Side-chain replacements in a nanobody against a Eubacteriales adenylate cyclase

Target adenylate cyclase: MEIERKYLITQPPAGYSSHPYHFIEQGYLSTEPVVRVRREDDVFYLTYKSKGLLEREEYNLPLTRESYEHLIKKADGHILTKRRYLIPLEDSGHLTIELDVFEGRFKGLVLAEVEFPEREEAERFIPPSWFGEDVTFSGDYQNSRLSRLP

Starting nanobody: QVQLVETGGGLVQPGGSLRLSCTASWFVIQFLFLNWVRQAPGKGLEWLSGINQKGTTKYYADSVKGRFTISRDNAKNTLYLQMNSLQPDDTAVYFCAKSIAYGPELKEKSDDDIWGQGTQVTVSS

Backbone model:
Amino acid sequence: MEIERKYLITQPPAGYSSHPYHFIEQGYLSTEPVVRVRREDDVFYLTYKSKGLLEREEYNLPLTRESYEHLIKKADGHILTKRRYLIPLEDSGHLTIELDVFEGRFKGLVLAEVEFPEREEAERFIPPSWFGEDVTFSGDYQNSRLSRLP
Amino acid sequence: QVQLVETGGGLVQPGGSLRLSCTASWFVIQFLFLNWVRQAPGKGLEWLSGINQKGTTKYYADSVKGRFTISRDNAKNTLYLQMNSLQPDDTAVYFCAKSIAYGPELKEKSDDDIWGQGTQVTVSS
Repeated sequence: MEIERKYLITQPPAGYSSHPYHFIEQGYLSTEPVVRVRREDDVFYLTYKSKGLLEREEYNLPLTRESYEHLIKKADGHILTKRRYLIPLEDSGHLTIELDVFEGRFKGLVLAEVEFPEREEAERFIPPSWFGEDVTFSGDYQNSRLSRLP
Repeated sequence: QVQLVETGGGLVQPGGSLRLSCTASWFVIQFLFLNWVRQAPGKGLEWLSGINQKGTTKYYADSVKGRFTISRDNAKNTLYLQMNSLQPDDTAVYFCAKSIAYGPELKEKSDDDIWGQGTQVTVSS
């Protein structure tokens, strides 16, 4: 089960790029339900996600590089690329901000995601001041939706 | 290549009007706050106007307020600047840009920015 909130970021904090990051490449074999293949640095995996906005079932299955390269060619829509910076949320002690800096077709788009251990914590979360609009419930900023834009 | 391309510049007489267009290629603008900026000969960058993602909130520098109108058409991947009542001191290269800076703070280009190459506007008799 994945529980996350998502925010649009206009001005990330100074020094964000000094944090460790993962390079992410991904494509969608299906968007309803989500069946996605992803490369995260040199780790490859397939993901199933159920329907939902705040809370979704998520299953991840490992892929070899060869199977990833085969499957990504079958993706519908756009292949998404982004750098995901991992920034500790210092006031929480346990939460991490995933700051996604998009490349290619969505260059300029920056989103922050925070994953929560339980729904109540997600519902009461107060974002840092540099977070922008909460887009968790819009649907327009899900990566699966982005992959299908013209 | 990701690029912004400005068009619609040219020579116009004082009091005249021009409409600038800025079209994005190889990326989409619908999720981006966007800006118009100009640079007069021998001067620094001057921010003129900004517009939010949906086009519902628009911002203007005092020097152009009332004369210039920013708009966008996300379906056409294009940003516009309607310029009326042009005067000789409006002569400049006009750029559209995505930047983390906006308003008076947008005074220089950054490596993470996306800028067009600009279009020349000349206001002269």

The site consists mostly of target loops. The binder's first hypervariable loop, CDR1, lies along target Arg105 to Leu109 and reaches Tyr141, Leu146 and Leu149. CDR2 meets target Leu8, CDR3 meets Thr10, Gln11, Lys107 and Gly108, and binder framework Val2 rests against target Lys107. Numbering is sequential along each chain and follows no antibody scheme. All structures and binding effects here are computed and would need experiments to confirm them.

Round 1. Ile100Pro replaces a CDR3 residue whose backbone hydrogen-bonds to target Gln11. The replacement is predicted to leave affinity about as it is, so the starting design stays. The proline only grazes target Thr10, Gln11 and Pro12, and the hydrogen bond is gone. That bond may be worth little here, or a stiffer loop may offset its loss.

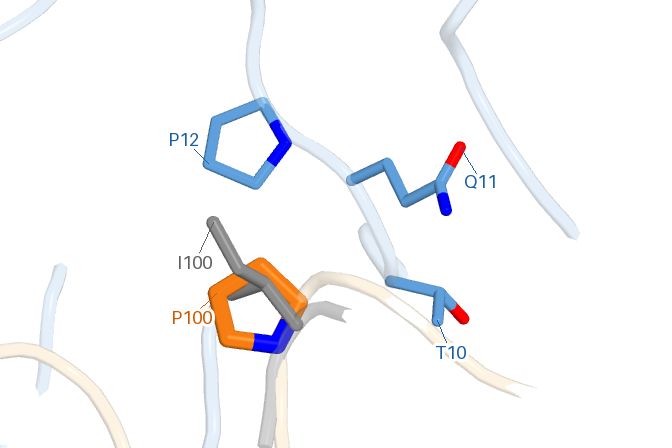
Ile100Pro beside target Thr10, Gln11 and Pro12, with the old side chain gray, the new one orange and target residues blue. The close-ups each come from a single predicted structure, whose polar contacts are dashed; the text goes by what most predictions agree on, which may be fewer bonds.

Round 2. Tyr102Arg exchanges a CDR3 ring lying against target Thr10 and Gln11 for a long, positive side chain. The prediction flags no likely change in affinity, and the replacement is not kept. Arg102 hydrogen-bonds to target Thr10, which plausibly compensates for the lost ring packing.

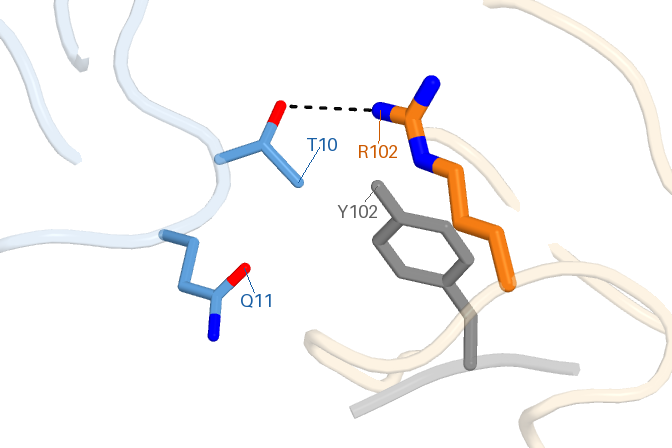
Tyr102Arg with target Thr10 and Gln11.

Round 3. Phe33Trp enlarges a CDR1 residue that has no lasting contact with the target. Modelling suggests that the binder gains affinity, and this becomes the best design so far. Trp33 rests against target Thr10, while binder Gln53 gains a hydrogen bond and Lys54 a salt bridge, both to target Glu133. The larger ring probably spans a gap that phenylalanine leaves open, and may help seat CDR2.

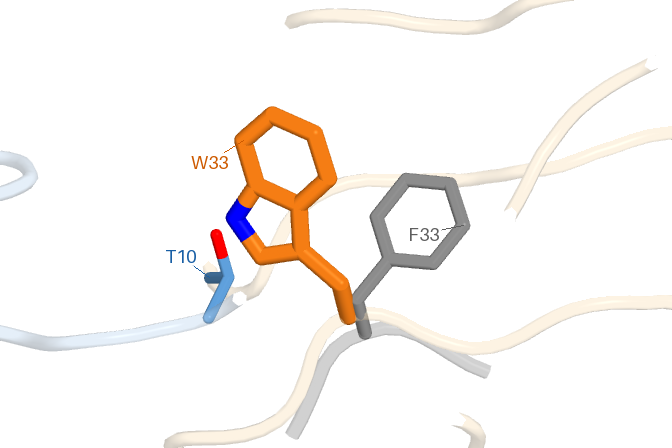
Phe33Trp with target Thr10.

Round 4. Ile100Pro is now made alongside Trp33, where the isoleucine both hydrogen-bonds through its backbone to target Gln11 and leans on Pro12. With the proline present, the binder's hold is expected to loosen, so Ile100 stays. A backbone bond to Gln11 survives, but the Pro12 packing does not. Isoleucine lacks that contact in round 1, which may explain why the same replacement is tolerated there.

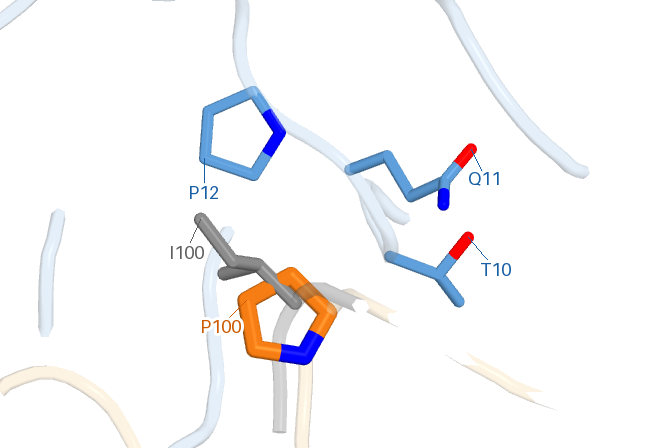
Ile100Pro with target Thr10, Gln11 and Pro12.

Round 5. Lys54Asn puts a short, neutral amide in place of the CDR2 lysine that pairs with target Glu133. Carrying it, the modelled complex appears about as stable as the best design so far, which retains Lys54. Asn54 makes no sustained contact, while binder Phe27 picks up target Lys107. Either the salt bridge contributes little, as is common for charges near solvent, or the new packing makes up for it.

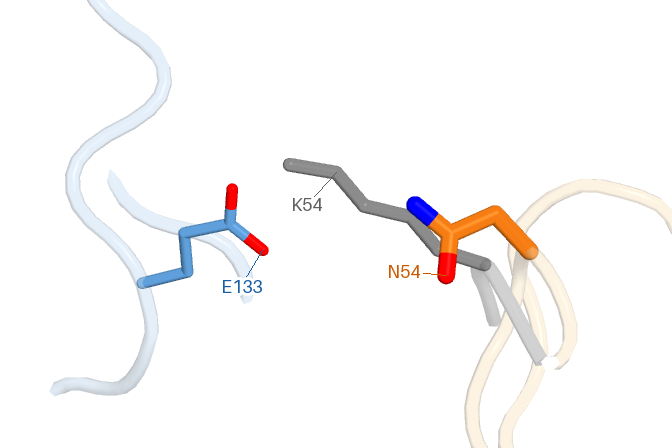
Lys54Asn with target Glu133.

Round 6. Lys54Arg keeps the positive charge facing target Glu133 but spreads it over a broader group. This is predicted to weaken affinity, and it is set aside. Arginine still forms the salt bridge, so the contacts do not explain the loss. Together with round 5, this suggests that charge pairing alone does not decide what suits position 54.

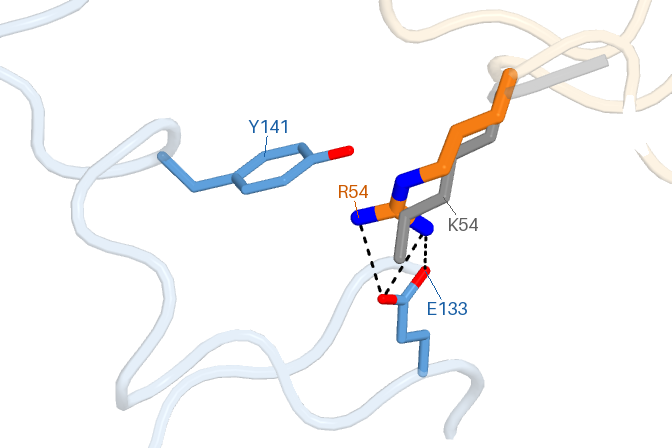
Lys54Arg with target Glu133 and Tyr141.

Round 7. Asp112Tyr places a large aromatic ring at a CDR3 position where aspartate only brushes Tyr16, on a target helix. The computation flags a large possible loss of affinity, and Asp112 stays. The variant has no reliably predicted binding position, so its contacts cannot be read. The ring may crowd the interface, or the negative charge may matter more than the light contact implies.

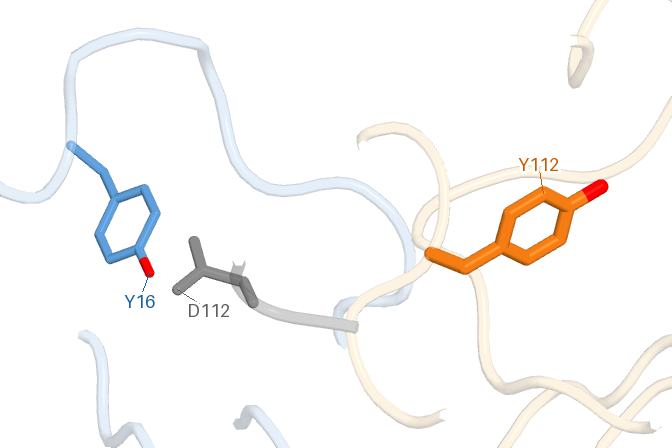
Asp112Tyr near target Tyr16, with the variant overlaid on the earlier design's pose.

Round 8. Val28Lys and Leu32Arg in CDR1 come together with Lys98Tyr in CDR3. Val28 shares a backbone hydrogen bond with target Arg105 and nestles against Arg105 and Phe106. Leu32 covers target Gly108 and Leu109, and Lys98 touches Gly108 and hydrogen-bonds to its backbone. Modelling suggests that the binder loses much of its affinity, and none is kept. No dependable arrangement of the complex emerges. Putting charges into hydrophobic contacts near target Arg105 and Lys107 is a plausible cause, but no single replacement can be blamed.

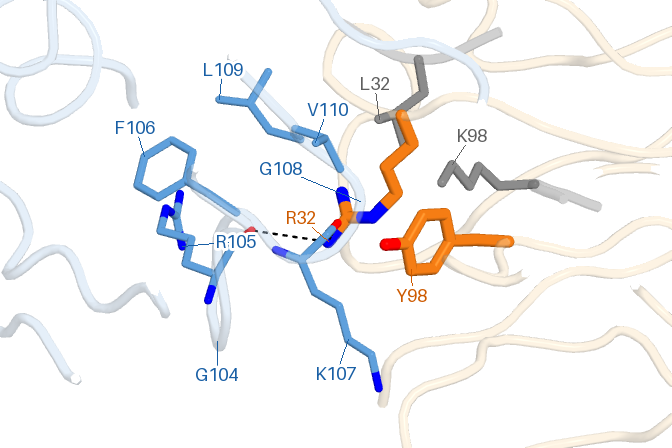
Leu32Arg and Lys98Tyr with target residues Gly104 to Val110.

Round 9. Phe27Glu substitutes an acid for the CDR1 ring that lies against target Arg105. With glutamate present, the hold is expected to loosen sharply, so Phe27 remains. The binder can no longer be placed with confidence. Although glutamate could in principle pair with arginine, this arginine seems to serve as a packing surface, better matched by a flat ring.

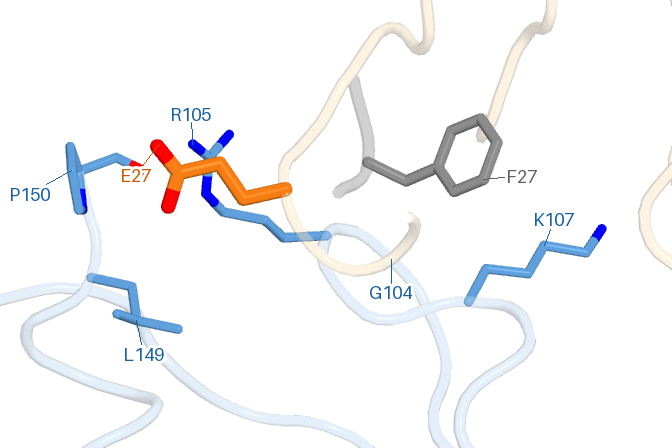
Phe27Glu overlaid on the earlier design's pose, near target Gly104, Arg105, Lys107 and Leu149.

Round 10. Phe31Leu shrinks the CDR1 residue seated among target Phe106, Leu109, Tyr141, Leu146 and Leu149. The modelled complex appears far less stable than the best design so far, and the replacement is dropped. Its binding geometry is uncertain. Leucine is hydrophobic too, but probably cannot fill this nonpolar cluster or meet its aromatic residues as a ring does.

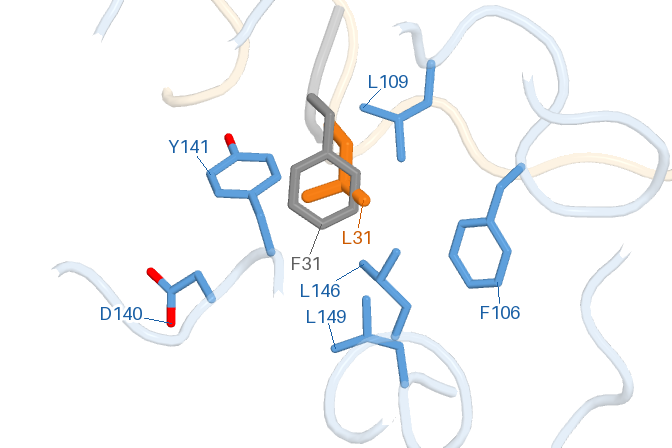
Phe31Leu with target Phe106, Leu109, Tyr141, Leu146 and Leu149.

Round 11. Phe31Ile offers the same target cluster a side chain that branches close to the backbone. It is predicted to weaken affinity greatly, and Phe31 stays. Again there is no trustworthy bound structure. The matching results for leucine and isoleucine suggest that this position needs the size or flatness of the ring as well as its hydrophobicity.

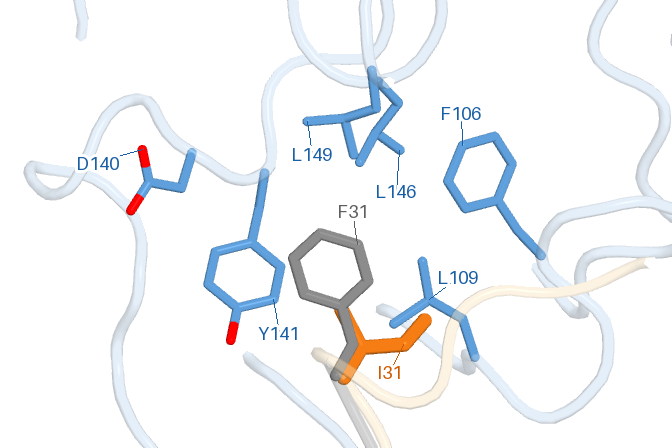
Phe31Ile overlaid on the earlier design's pose, among target Phe106, Leu109, Tyr141, Leu146 and Leu149.

Round 12. Trp26Asn and Leu32Ile in CDR1 accompany Tyr102Phe in CDR3. Trp26 skims target Gly104 and Arg105, Leu32 covers Gly108 and Leu109, and Tyr102 both touches and hydrogen-bonds to Gln11. The prediction flags an affinity gain, and all three pass into the best design so far. Asn26 and Ile32 keep their predecessors' contacts, while Phe102 keeps only the packing. Elsewhere, binder Gln53 gains a hydrogen bond to target Tyr141, binder Asp112 forms a salt bridge with target Arg83, and binder Lys98 loses its bond to target Gly108. The benefit may come from a small resettling of the interface, and cannot be assigned to one replacement.

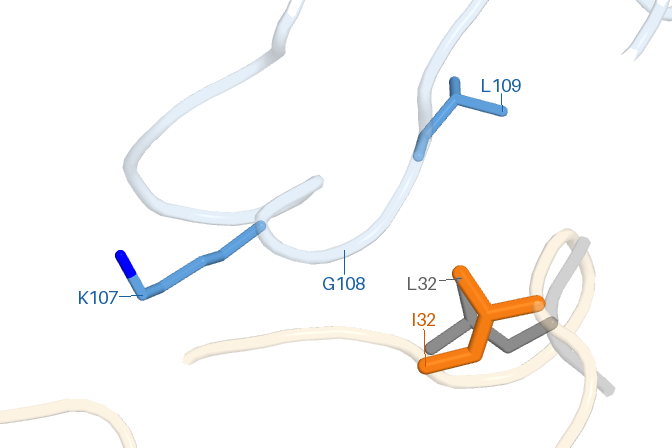
Leu32Ile with target Lys107, Gly108 and Leu109.

Round 13. Ala101Pro alters a CDR3 residue with no persistent target contact. Modelling suggests a gain in affinity, making this the best design so far. Pro101 settles against target Gln11, and binder Phe102 trades its packing there for backbone hydrogen bonds to Thr10 and Gln11. Binder Lys98 regains its bond to target Gly108, though Phe31 loses touch with target Leu109 and Gln53 with target Leu8. Proline restricts the backbone, and here it probably holds CDR3 in a shape that suits the target loop.

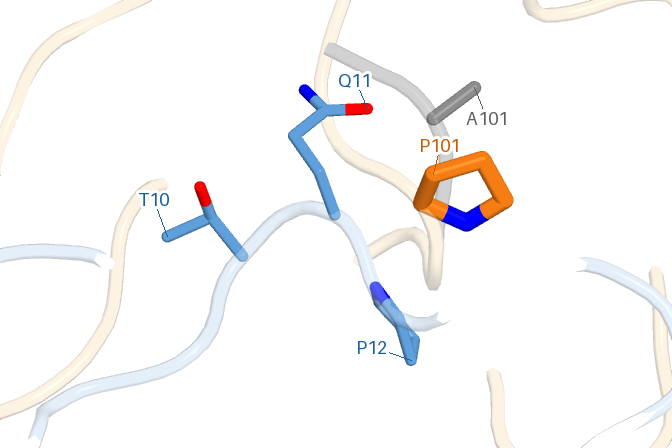
Ala101Pro with target Thr10, Gln11 and Pro12.

Round 14. Phe102Gln puts a flexible, polar side chain on the residue whose backbone now bonds to target Thr10 and Gln11. With it present, the hold is expected to loosen greatly, so Phe102 stays. Gln102 only brushes Gln11. Binder Pro101 comes away from target Gln11, Ile100 leaves target Tyr16, and Lys98 loses its bond to target Gly108, although Phe31 recovers target Leu109. The ring may support this particular CDR3 shape, but arginine's tolerance in round 2 argues against a general need for an aromatic residue.

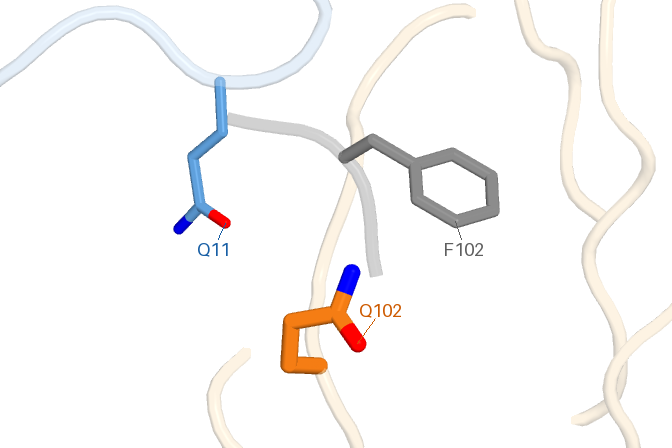
Phe102Gln near target Gln11, with the old binder overlaid on the new pose.

Round 15. Trp33Gln exchanges the CDR1 indole resting on target Thr10 for a smaller amide. The computed complex appears far less stable than the best design so far, and the replacement is discarded. Gln33 still touches Thr10, and binder Phe31 regains target Leu109. However, CDR3 loses the packing of Ile100 against target Tyr16 and of Pro101 against Gln11, along with the backbone bond from Phe102 to Thr10. Tryptophan's bulk may therefore brace the neighbouring binder loops.

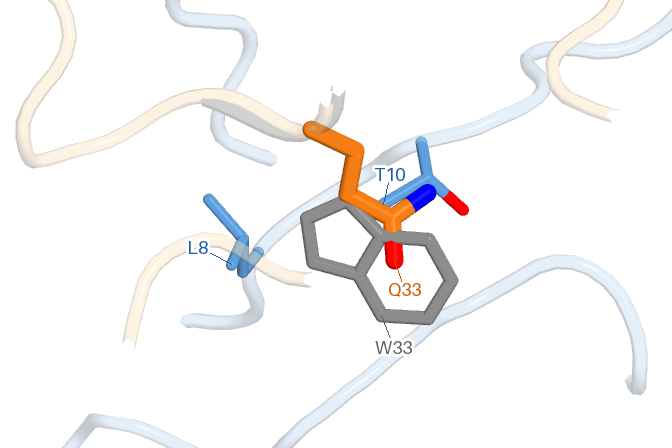
Trp33Gln with target Leu8 and Thr10.

Round 16. Trp33Met replaces the same indole at target Thr10 with a flexible, nonpolar chain. It is predicted to weaken affinity severely, and Trp33 is retained. Met33 also reaches Thr10, but binder Ile32 loses target Leu109 and binder Gln53 loses its hydrogen bond to target Glu133. Since phenylalanine, glutamine and methionine all fare worse than tryptophan, the large, rigid ring seems to matter beyond simply touching Thr10.

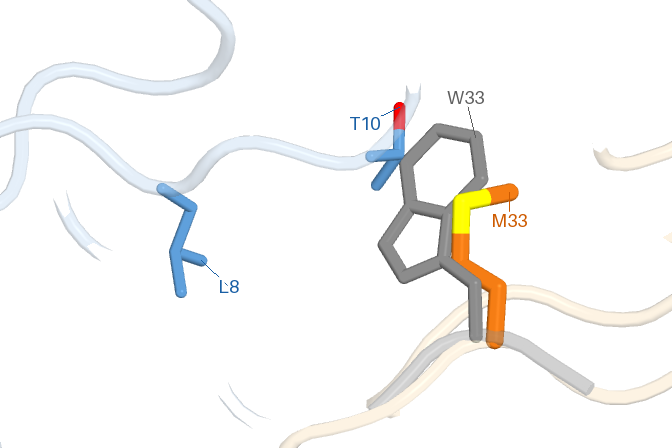
Trp33Met with target Leu8 and Thr10.

The best design overall is that of round 13, which carries Trp26Asn, Leu32Ile, Phe33Trp, Ala101Pro and Tyr102Phe and is predicted to bind far better than the start.

Final nanobody: QVQLVETGGGLVQPGGSLRLSCTASNFVIQFIWLNWVRQAPGKGLEWLSGINQKGTTKYYADSVKGRFTISRDNAKNTLYLQMNSLQPDDTAVYFCAKSIPFGPELKEKSDDDIWGQGTQVTVSS

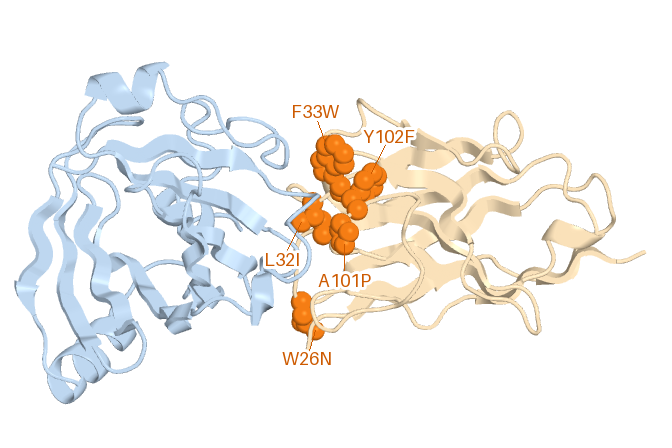
The whole final complex, with the target pale blue, the binder pale orange and side chains that differ from the start as orange spheres.

Against this target, the predictions favor an aromatic CDR1: Phe27 against target Arg105, Phe31 among target Phe106, Tyr141, Leu146 and Leu149, and Trp33 at target Thr10. Binder Val28 and Ile32 supply compact hydrophobic contacts along the target's Arg105 to Leu109 loop, and Lys98 bonds to its backbone, though none of these is varied alone. In CDR3, they favor Ile100 against target Pro12 and Tyr16, followed by Pro101 and Phe102, with the binder backbone bonded to target Thr10 and Gln11. Polar contacts complete the modelled interface, with binder Asp112 meeting target Tyr16 and Arg83, and binder Gln53 meeting target Glu133.

The predictions disfavor an acid at binder position 27, aliphatic substitutes at 31, smaller side chains at 33, arginine at 54, glutamine at 102, tyrosine at 112 and the combination of Lys28, Arg32 and Tyr98. They favor proline at 101, but at 100 it is neutral at best and is better avoided.